Nanobody variants against a MarR family regulator

The starting design was a 121-residue nanobody (VHH) modelled against a MarR family DNA-binding transcriptional regulator from Mycobacteriaceae. All structures and binding outcomes here were computed predictions; none was measured in an experiment.

Target sequence: MKGVTELAKADKRRADGPGARTVTESTTMLLIAAGRLAQRRFEAALAEQNLTLRHIGAIGHLARNPELSYSDLARRARVTPQSMHATIGQLVDLGAVVTETRGRASYPRLTERGHELLAFAADASSACDETLGIEESVVAELREELKKVALQSFADESLS

Starting design: QVQLQESGGGLVQAGGSLRLSCAASGTIDDALAMGWYRQAPGKEREFVAAIFDDGLTLYADSVKGRFTISRDNAKNTVYLQMNSLKPEDTAVYYCAVLILDVGQVAFTYYWGQGTQVTVSS

Co-folded model of the target and the binder:
Amino acid sequence: MKGVTELAKADKRRADGPGARTVTESTTMLLIAAGRLAQRRFEAALAEQNLTLRHIGAIGHLARNPELSYSDLARRARVTPQSMHATIGQLVDLGAVVTETRGRASYPRLTERGHELLAFAADASSACDETLGIEESVVAELREELKKVALQSFADESLS
Amino acid sequence: QVQLQESGGGLVQAGGSLRLSCAASGTIDDALAMGWYRQAPGKEREFVAAIFDDGLTLYADSVKGRFTISRDNAKNTVYLQMNSLKPEDTAVYYCAVLILDVGQVAFTYYWGQGTQVTVSS
Repeated sequence: MKGVTELAKADKRRADGPGARTVTESTTMLLIAAGRLAQRRFEAALAEQNLTLRHIGAIGHLARNPELSYSDLARRARVTPQSMHATIGQLVDLGAVVTETRGRASYPRLTERGHELLAFAADASSACDETLGIEESVVAELREELKKVALQSFADESLS
Repeated sequence: QVQLQESGGGLVQAGGSLRLSCAASGTIDDALAMGWYRQAPGKEREFVAAIFDDGLTLYADSVKGRFTISRDNAKNTVYLQMNSLKPEDTAVYYCAVLILDVGQVAFTYYWGQGTQVTVSS
């Protein structure tokens, strides 16, 4: 996928002329802007059930790793312990999580309601796909290309 | 608890074959992909191959035609068949599971411990 094409090899072009390269001509900026739009729409859909992205993230981590302590959950979610305590408190109020105490450690556990809210979020994200204004066959092709981008460009394992 | 265990590494002559396995325990139903990365001494970890839940595969150019990735969904296991091995394939091979972390709005990985593959001339 990586070509040797130089996007700005010639300096004959000006920013104010036809064919000038601007920041907005890049696929990168379109992906960023489109992603932020999609995120705002998904957040709005989640808000109908008093949910945030952080709520769904925490539920997802617990669904994958049911034995996480509060501190391990915060670490996995890359948030502070204080932020995670606030998030879990909200999930307890929503009936999505219960807390089990073992010694001095607390362990959040998903309830049946928590699993229902995770399923709701999945449905909401699919409904948001329909708001993109893109033909369904093109969405499928886009999904395939985004998966390739995620694998080829996701190199954070080298940040050691 | 999500845990990944690789197996199948070892010493093999150039031109030979090995089959790596990676079994995932725990719940990974929402994983986007499973795959393999490798790291040779003194080099950065590099992508080798991945397989998505719908069967789409992707290979690094350096292994295309020689390596084949497959998965057994019933066992949550991914395999890497490595044929026509070369000394430059010598590395620690790591299994990885790719997750979209909704809370971070970001990709994240679960990593295995790694298994050594050594290809002698």

Numbering ran sequentially along each chain, not by an antibody scheme. The nanobody sat across two mostly helical regions of the target. Along the target's C-terminal helix, Phe52 and Leu58 of the binder's CDR2 loop lay on Leu151, and binder Asp54 formed a salt bridge with target Lys147. In CDR3, Leu98 and Tyr109 rested on target Phe154, and Phe107 on target Ala150. The other region was basic and included target His61, Arg64, Arg76 and Arg78. There, Asp30 of CDR1 paired with Arg64, and CDR3 contributed Ile99, Asp101, Gln104 and Tyr110. Each variant was one binder edit to the best design so far, called the parent, and was compared with it.

The first edit, p.Val105His, replaced a CDR3 valine that only grazed target Gln39 and Leu53. It was expected to reduce affinity. The histidine lay against both residues and hydrogen-bonded to Gln39, while binder Val102 lost contact with target Ile56. Fitting a rigid polar ring here may have cost more than the new bond returned.

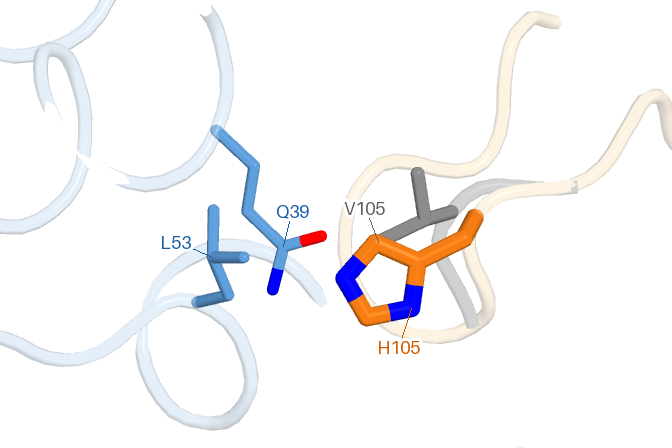
The p.Val105His site, with the old side chain in gray, the new one in orange, and target Gln39 and Leu53 in blue. Dashes in these pictures mark polar contacts in a single prediction; only those that persist from model to model count as bonds in the text.

In CDR2, p.Leu56Ile changed a residue in marginal contact with target Glu144. Predicted affinity stayed about the same, and the parent was kept. Isoleucine settled against target Glu144 and Lys147, but nonpolar contact with these flexible, charged side chains was probably worth little.

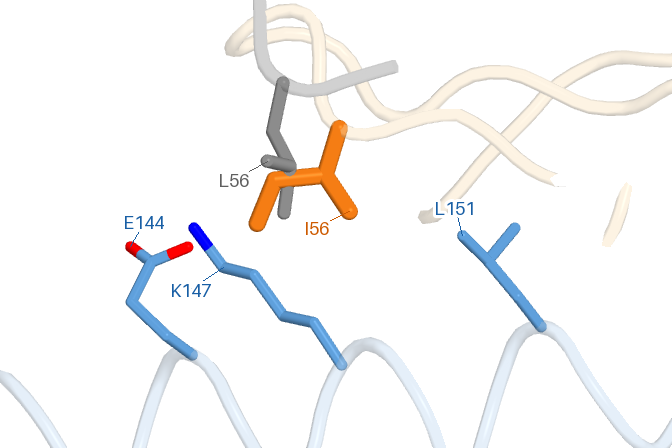
The p.Leu56Ile site with target Glu144, Lys147 and Leu151.

The edit p.Ala50Lys lengthened a CDR2 side chain that just reached target Leu151. This variant was less likely to bind, by the model. Lysine made fuller contact with Leu151, and binder Leu98 came off target Phe154. The likely cost was drawing a charge out of water beside a hydrophobic surface that offered it no partner.

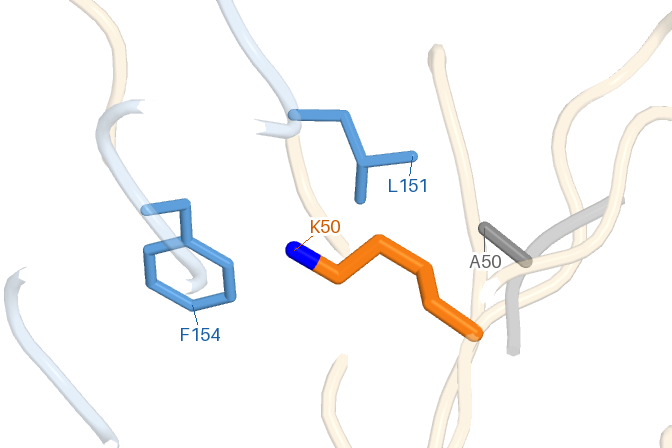
Target Leu151 and Phe154 around p.Ala50Lys.

Next, p.Tyr109Arg replaced the CDR3 ring resting on target Phe154. Expected affinity was essentially unchanged, and the edit was set aside. Arginine still lay on Phe154 and hydrogen-bonded to the target backbone at Phe154 and Asp156. Binder Val2 and Tyr110 lost their hydrogen bonds to target Asn65, so gains and losses may have cancelled.

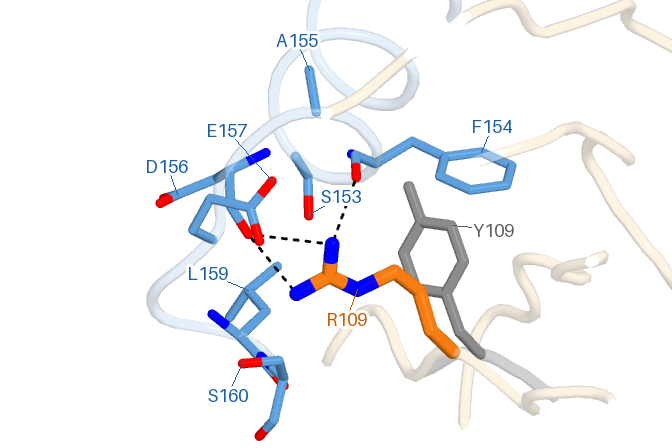
The p.Tyr109Arg site with target Ser153 through Glu157, Leu159 and Ser160.

Gln104 of CDR3, which leaned on target Ala77 and Arg78, was changed by p.Gln104Val. The model found the variant about as likely to bind as the parent, which stayed in place. Valine kept only the Arg78 contact, while framework Tyr37 gained a hydrogen bond to the backbone of target Leu151. The glutamine amide appeared dispensable in this pose.

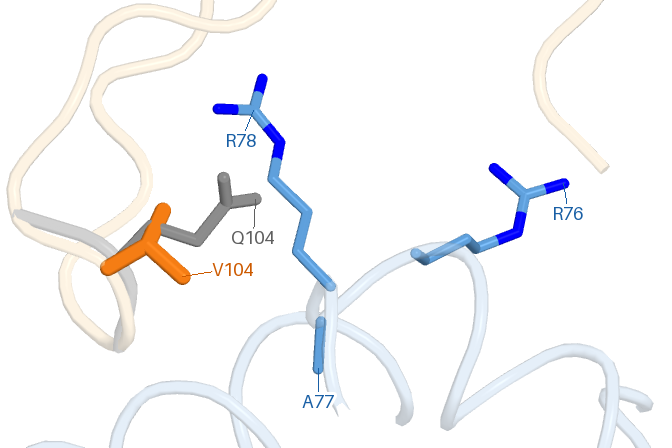
The p.Gln104Val site beside target Arg76, Ala77 and Arg78.

With p.Val105Tyr, a large aromatic replaced the valine at the fringe of target Gln39 and Leu53. Predicted affinity fell. Tyrosine contacted both and hydrogen-bonded to target Gln39 and Glu43, but binder Gln104 left target Arg78. As with histidine, a bulky ring may have disturbed CDR3 more than its added bonds could repay.

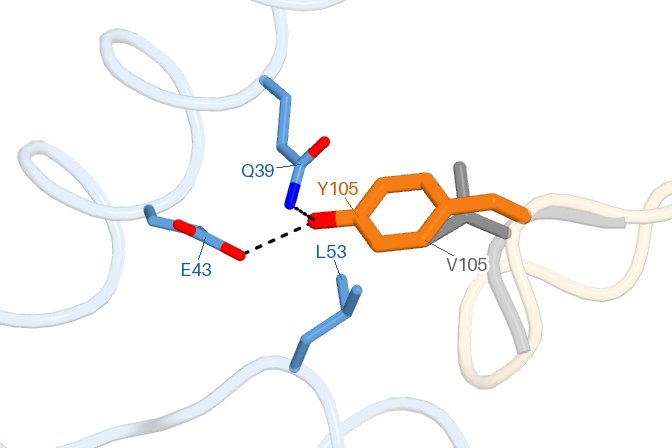
Target Gln39, Glu43 and Leu53 around p.Val105Tyr.

The edit p.Val105Met put a flexible, nonpolar chain at the same loose contact with target Gln39 and Leu53. It made no appreciable difference to expected affinity and was not kept. Methionine rested on Leu53 without hydrogen bonding. The position seemed to tolerate a pliable side chain better than a polar ring, without rewarding it.

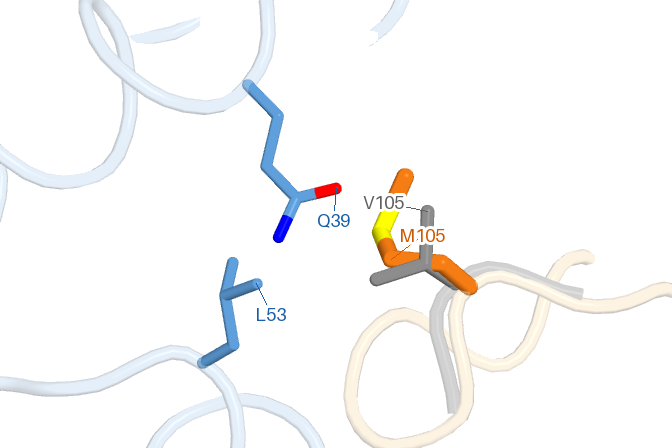
The p.Val105Met site with target Gln39 and Leu53.

In p.Phe107His, a smaller, polar ring replaced the CDR3 phenylalanine covering target Ala150. Binding became less likely, by the model. Histidine hydrogen-bonded to target Ser153, and its backbone to target Arg78, but the Ala150 contact was gone. Covering that nonpolar spot was probably worth more than bonds that water could also supply.

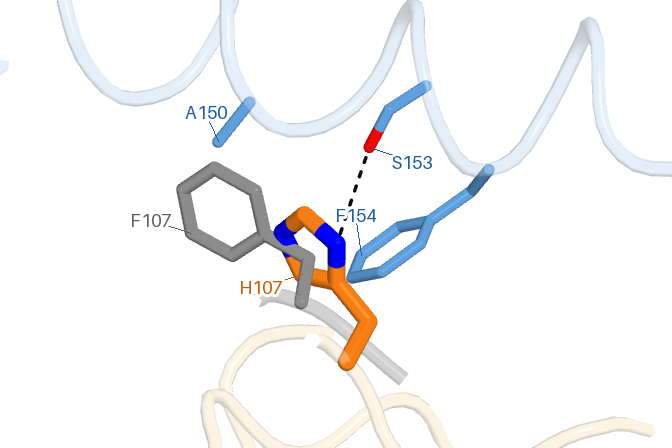
The p.Phe107His site beside target Ala150, Ser153 and Phe154.

The edit p.Tyr109Phe removed the hydroxyl from the CDR3 ring on target Phe154. It was expected to enhance affinity, and the variant became the parent. Phenylalanine kept Phe154, lay against target Glu157 and made a backbone hydrogen bond to it. In the framework, Arg45 reached Phe154 and Tyr37 bonded to the backbone of target Leu151, although binder Leu98 left Phe154. Without a hydroxyl needing water or a partner, the ring may have seated better against the helix.

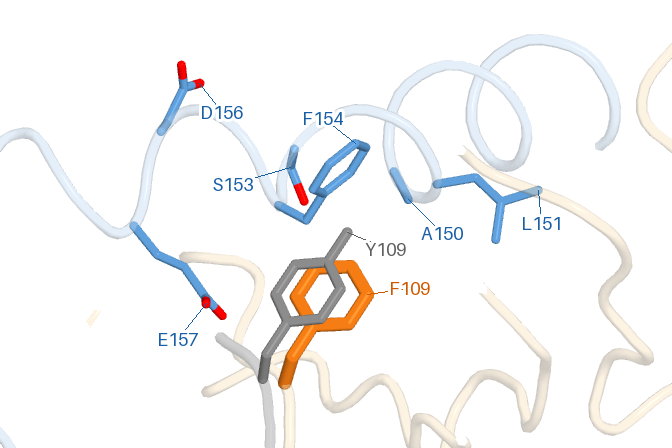
The p.Tyr109Phe site with target Ala150, Leu151, Ser153, Phe154, Asp156 and Glu157.

On that parent, p.Ile99Val trimmed one carbon from a CDR3 residue touching target Arg64. The model rated this variant more likely to bind, and it became the parent, carrying both edits. Valine lay against target Arg78 instead, binder Asp101 gained a salt bridge to that arginine, and Asp29 of CDR1 gained a hydrogen bond to target His61. The smaller side chain probably let the loops settle differently on the basic region, so much of the benefit may have come through other residues.

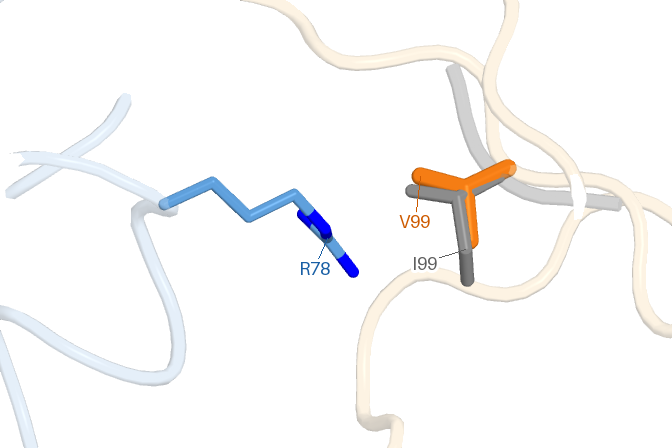
The p.Ile99Val site near target Arg78, with the old binder laid onto the new pose.

In CDR2, p.Phe52Leu replaced the ring lying across target Lys147 and Leu151. A reduction in affinity was expected. Leucine touched the same two residues, but the nanobody shifted, and binder Asp29 lost target His61 and its salt bridge to target Arg76. The broad ring may have helped set an orientation on which the CDR1 contacts depended.

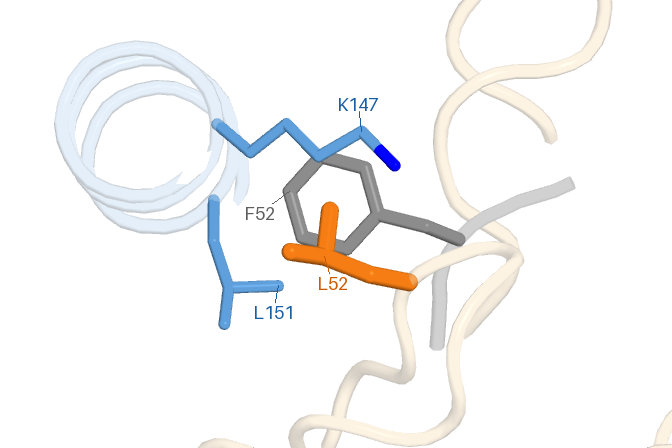
Target Lys147 and Leu151 around p.Phe52Leu.

The edit p.Asp101Trp exchanged the CDR3 carboxylate paired with target Arg78 for a large, neutral ring. By the model, the variant was less likely to bind. Tryptophan spread over target Arg76, Ala77 and Arg78, but the salt bridge was lost, and binder Phe107 and Phe109 came away from target Ser153. Extra surface apparently could not replace a complementary charge.

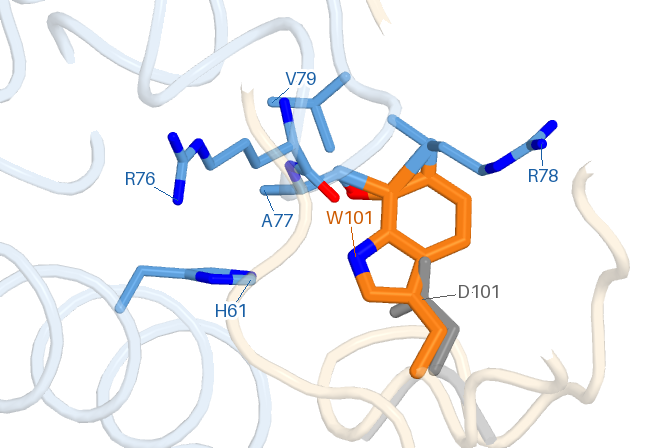
The p.Asp101Trp site with target His61 and Arg76 through Val79.

Next came p.Asp29Pro in CDR1. The aspartate had formed salt bridges with target Arg64 and Arg76, hydrogen bonds with target His61 and Asn65, and a backbone hydrogen bond to Arg64. The edit was expected to reduce affinity. Proline made no lasting contact, the pose moved, and binder Asp101 lost its pairing with target Arg78. Having neither a charge nor a backbone NH, proline probably could not sustain this network, and a salt bridge from binder Asp30 to Arg64 did not compensate.

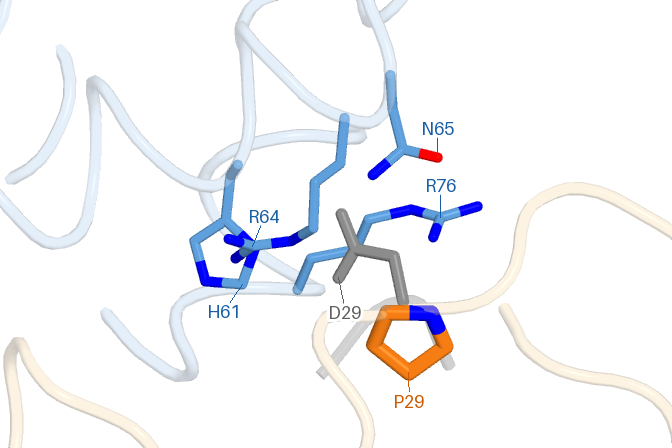
Target His61, Arg64, Asn65 and Arg76 around p.Asp29Pro.

With p.Leu98Lys, a charged side chain replaced the CDR3 leucine that in this parent sat on target Ala150. The variant was far less likely to bind, by the model. Lysine hydrogen-bonded to target Ser153 and lay on target Phe154, but the nanobody was displaced, separating binder Thr27 from target Arg76 and binder Asp29 from target His61. As at position 50, an unpaired charge likely suited the nonpolar helix face poorly.

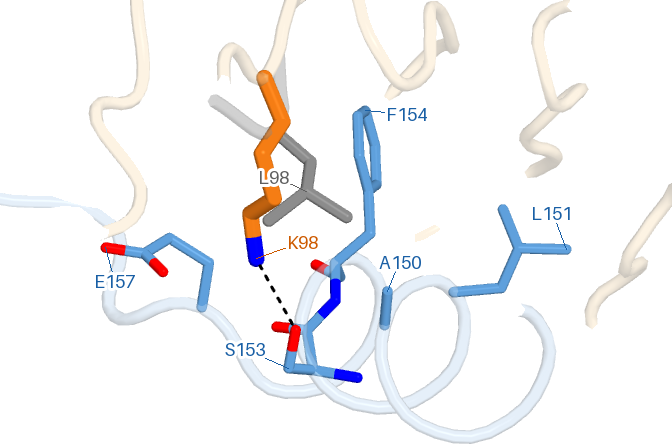
The p.Leu98Lys site with target Ala150, Leu151, Ser153, Phe154 and Glu157.

The edit p.Phe52Ile put a beta-branched side chain in place of the CDR2 ring on target Lys147 and Leu151. It was expected to reduce affinity sharply. Isoleucine kept both contacts, yet the pose changed: framework Tyr37 moved its hydrogen bonding from the backbone of Leu151 to residues farther along the target, and binder Asp29 lost target His61. Both aliphatic replacements thus suggested a need for the flat ring. The contacts did not explain why isoleucine cost more than leucine.

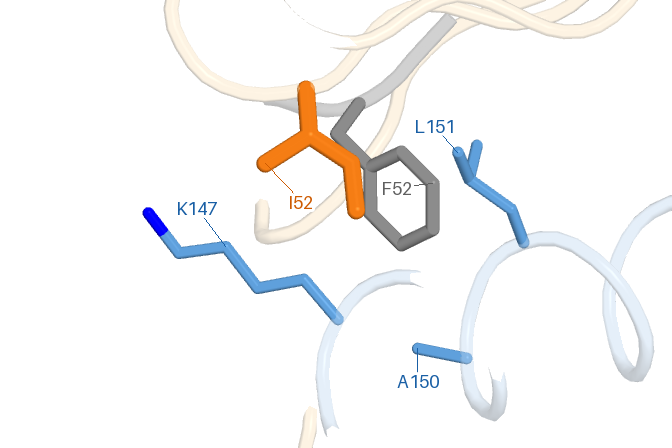
The p.Phe52Ile site beside target Lys147, Ala150 and Leu151.

In p.Phe109Ala, a methyl group replaced the CDR3 side chain that touched target Leu151, Ser153, Phe154 and Glu157 in the parent. Predicted affinity dropped. Alanine retained only Phe154, and as the nanobody shifted, CDR1 lost contacts with target His61 and Arg76. Since arginine had matched tyrosine here and phenylalanine had bettered it, the position seemed to need bulk, preferably nonpolar.

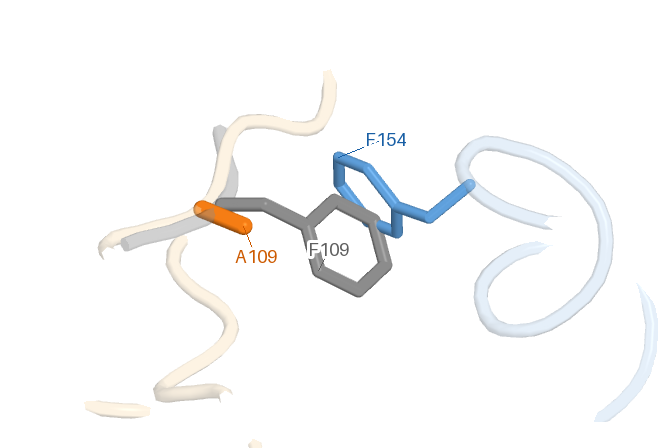
The p.Phe109Ala site near target Phe154, with the old binder laid onto the new pose.

The best design overall carried p.Tyr109Phe and p.Ile99Val. By the model it was far more likely to bind than the starting design, and its interface was predicted with confidence.

Final design: QVQLQESGGGLVQAGGSLRLSCAASGTIDDALAMGWYRQAPGKEREFVAAIFDDGLTLYADSVKGRFTISRDNAKNTVYLQMNSLKPEDTAVYYCAVLVLDVGQVAFTFYWGQGTQVTVSS

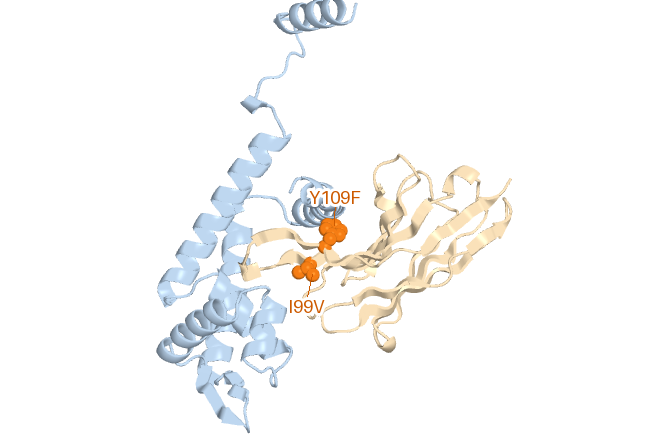
The final complex, with the target in pale blue, the binder in pale orange, and the side chains of binder Val99 and Phe109 as orange spheres.

The predictions favored a binder that met each target region with matching chemistry. The helix face formed by target Ala150, Leu151 and Phe154 called for nonpolar side chains: phenylalanine at binder positions 52, 107 and 109, leucine at 98 and alanine at 50, with framework Tyr37, Arg45, Phe47 and Trp111 also in contact. The basic region called for acids, with binder Asp29 engaging target His61, Arg64, Asn65 and Arg76, and binder Asp30 and Asp101 pairing with target Arg78. Beside them, valine was preferred to isoleucine at binder position 99.

The predictions disfavored lysine at binder positions 50 and 98, smaller replacements for the three phenylalanines, loss of the acid at 29 or 101, and polar rings at 105. The edits tried at 56 and 104 made little difference. Added hydrogen bonds were a poor guide on their own, and the model favored small adjustments of fit that kept both regions engaged at once.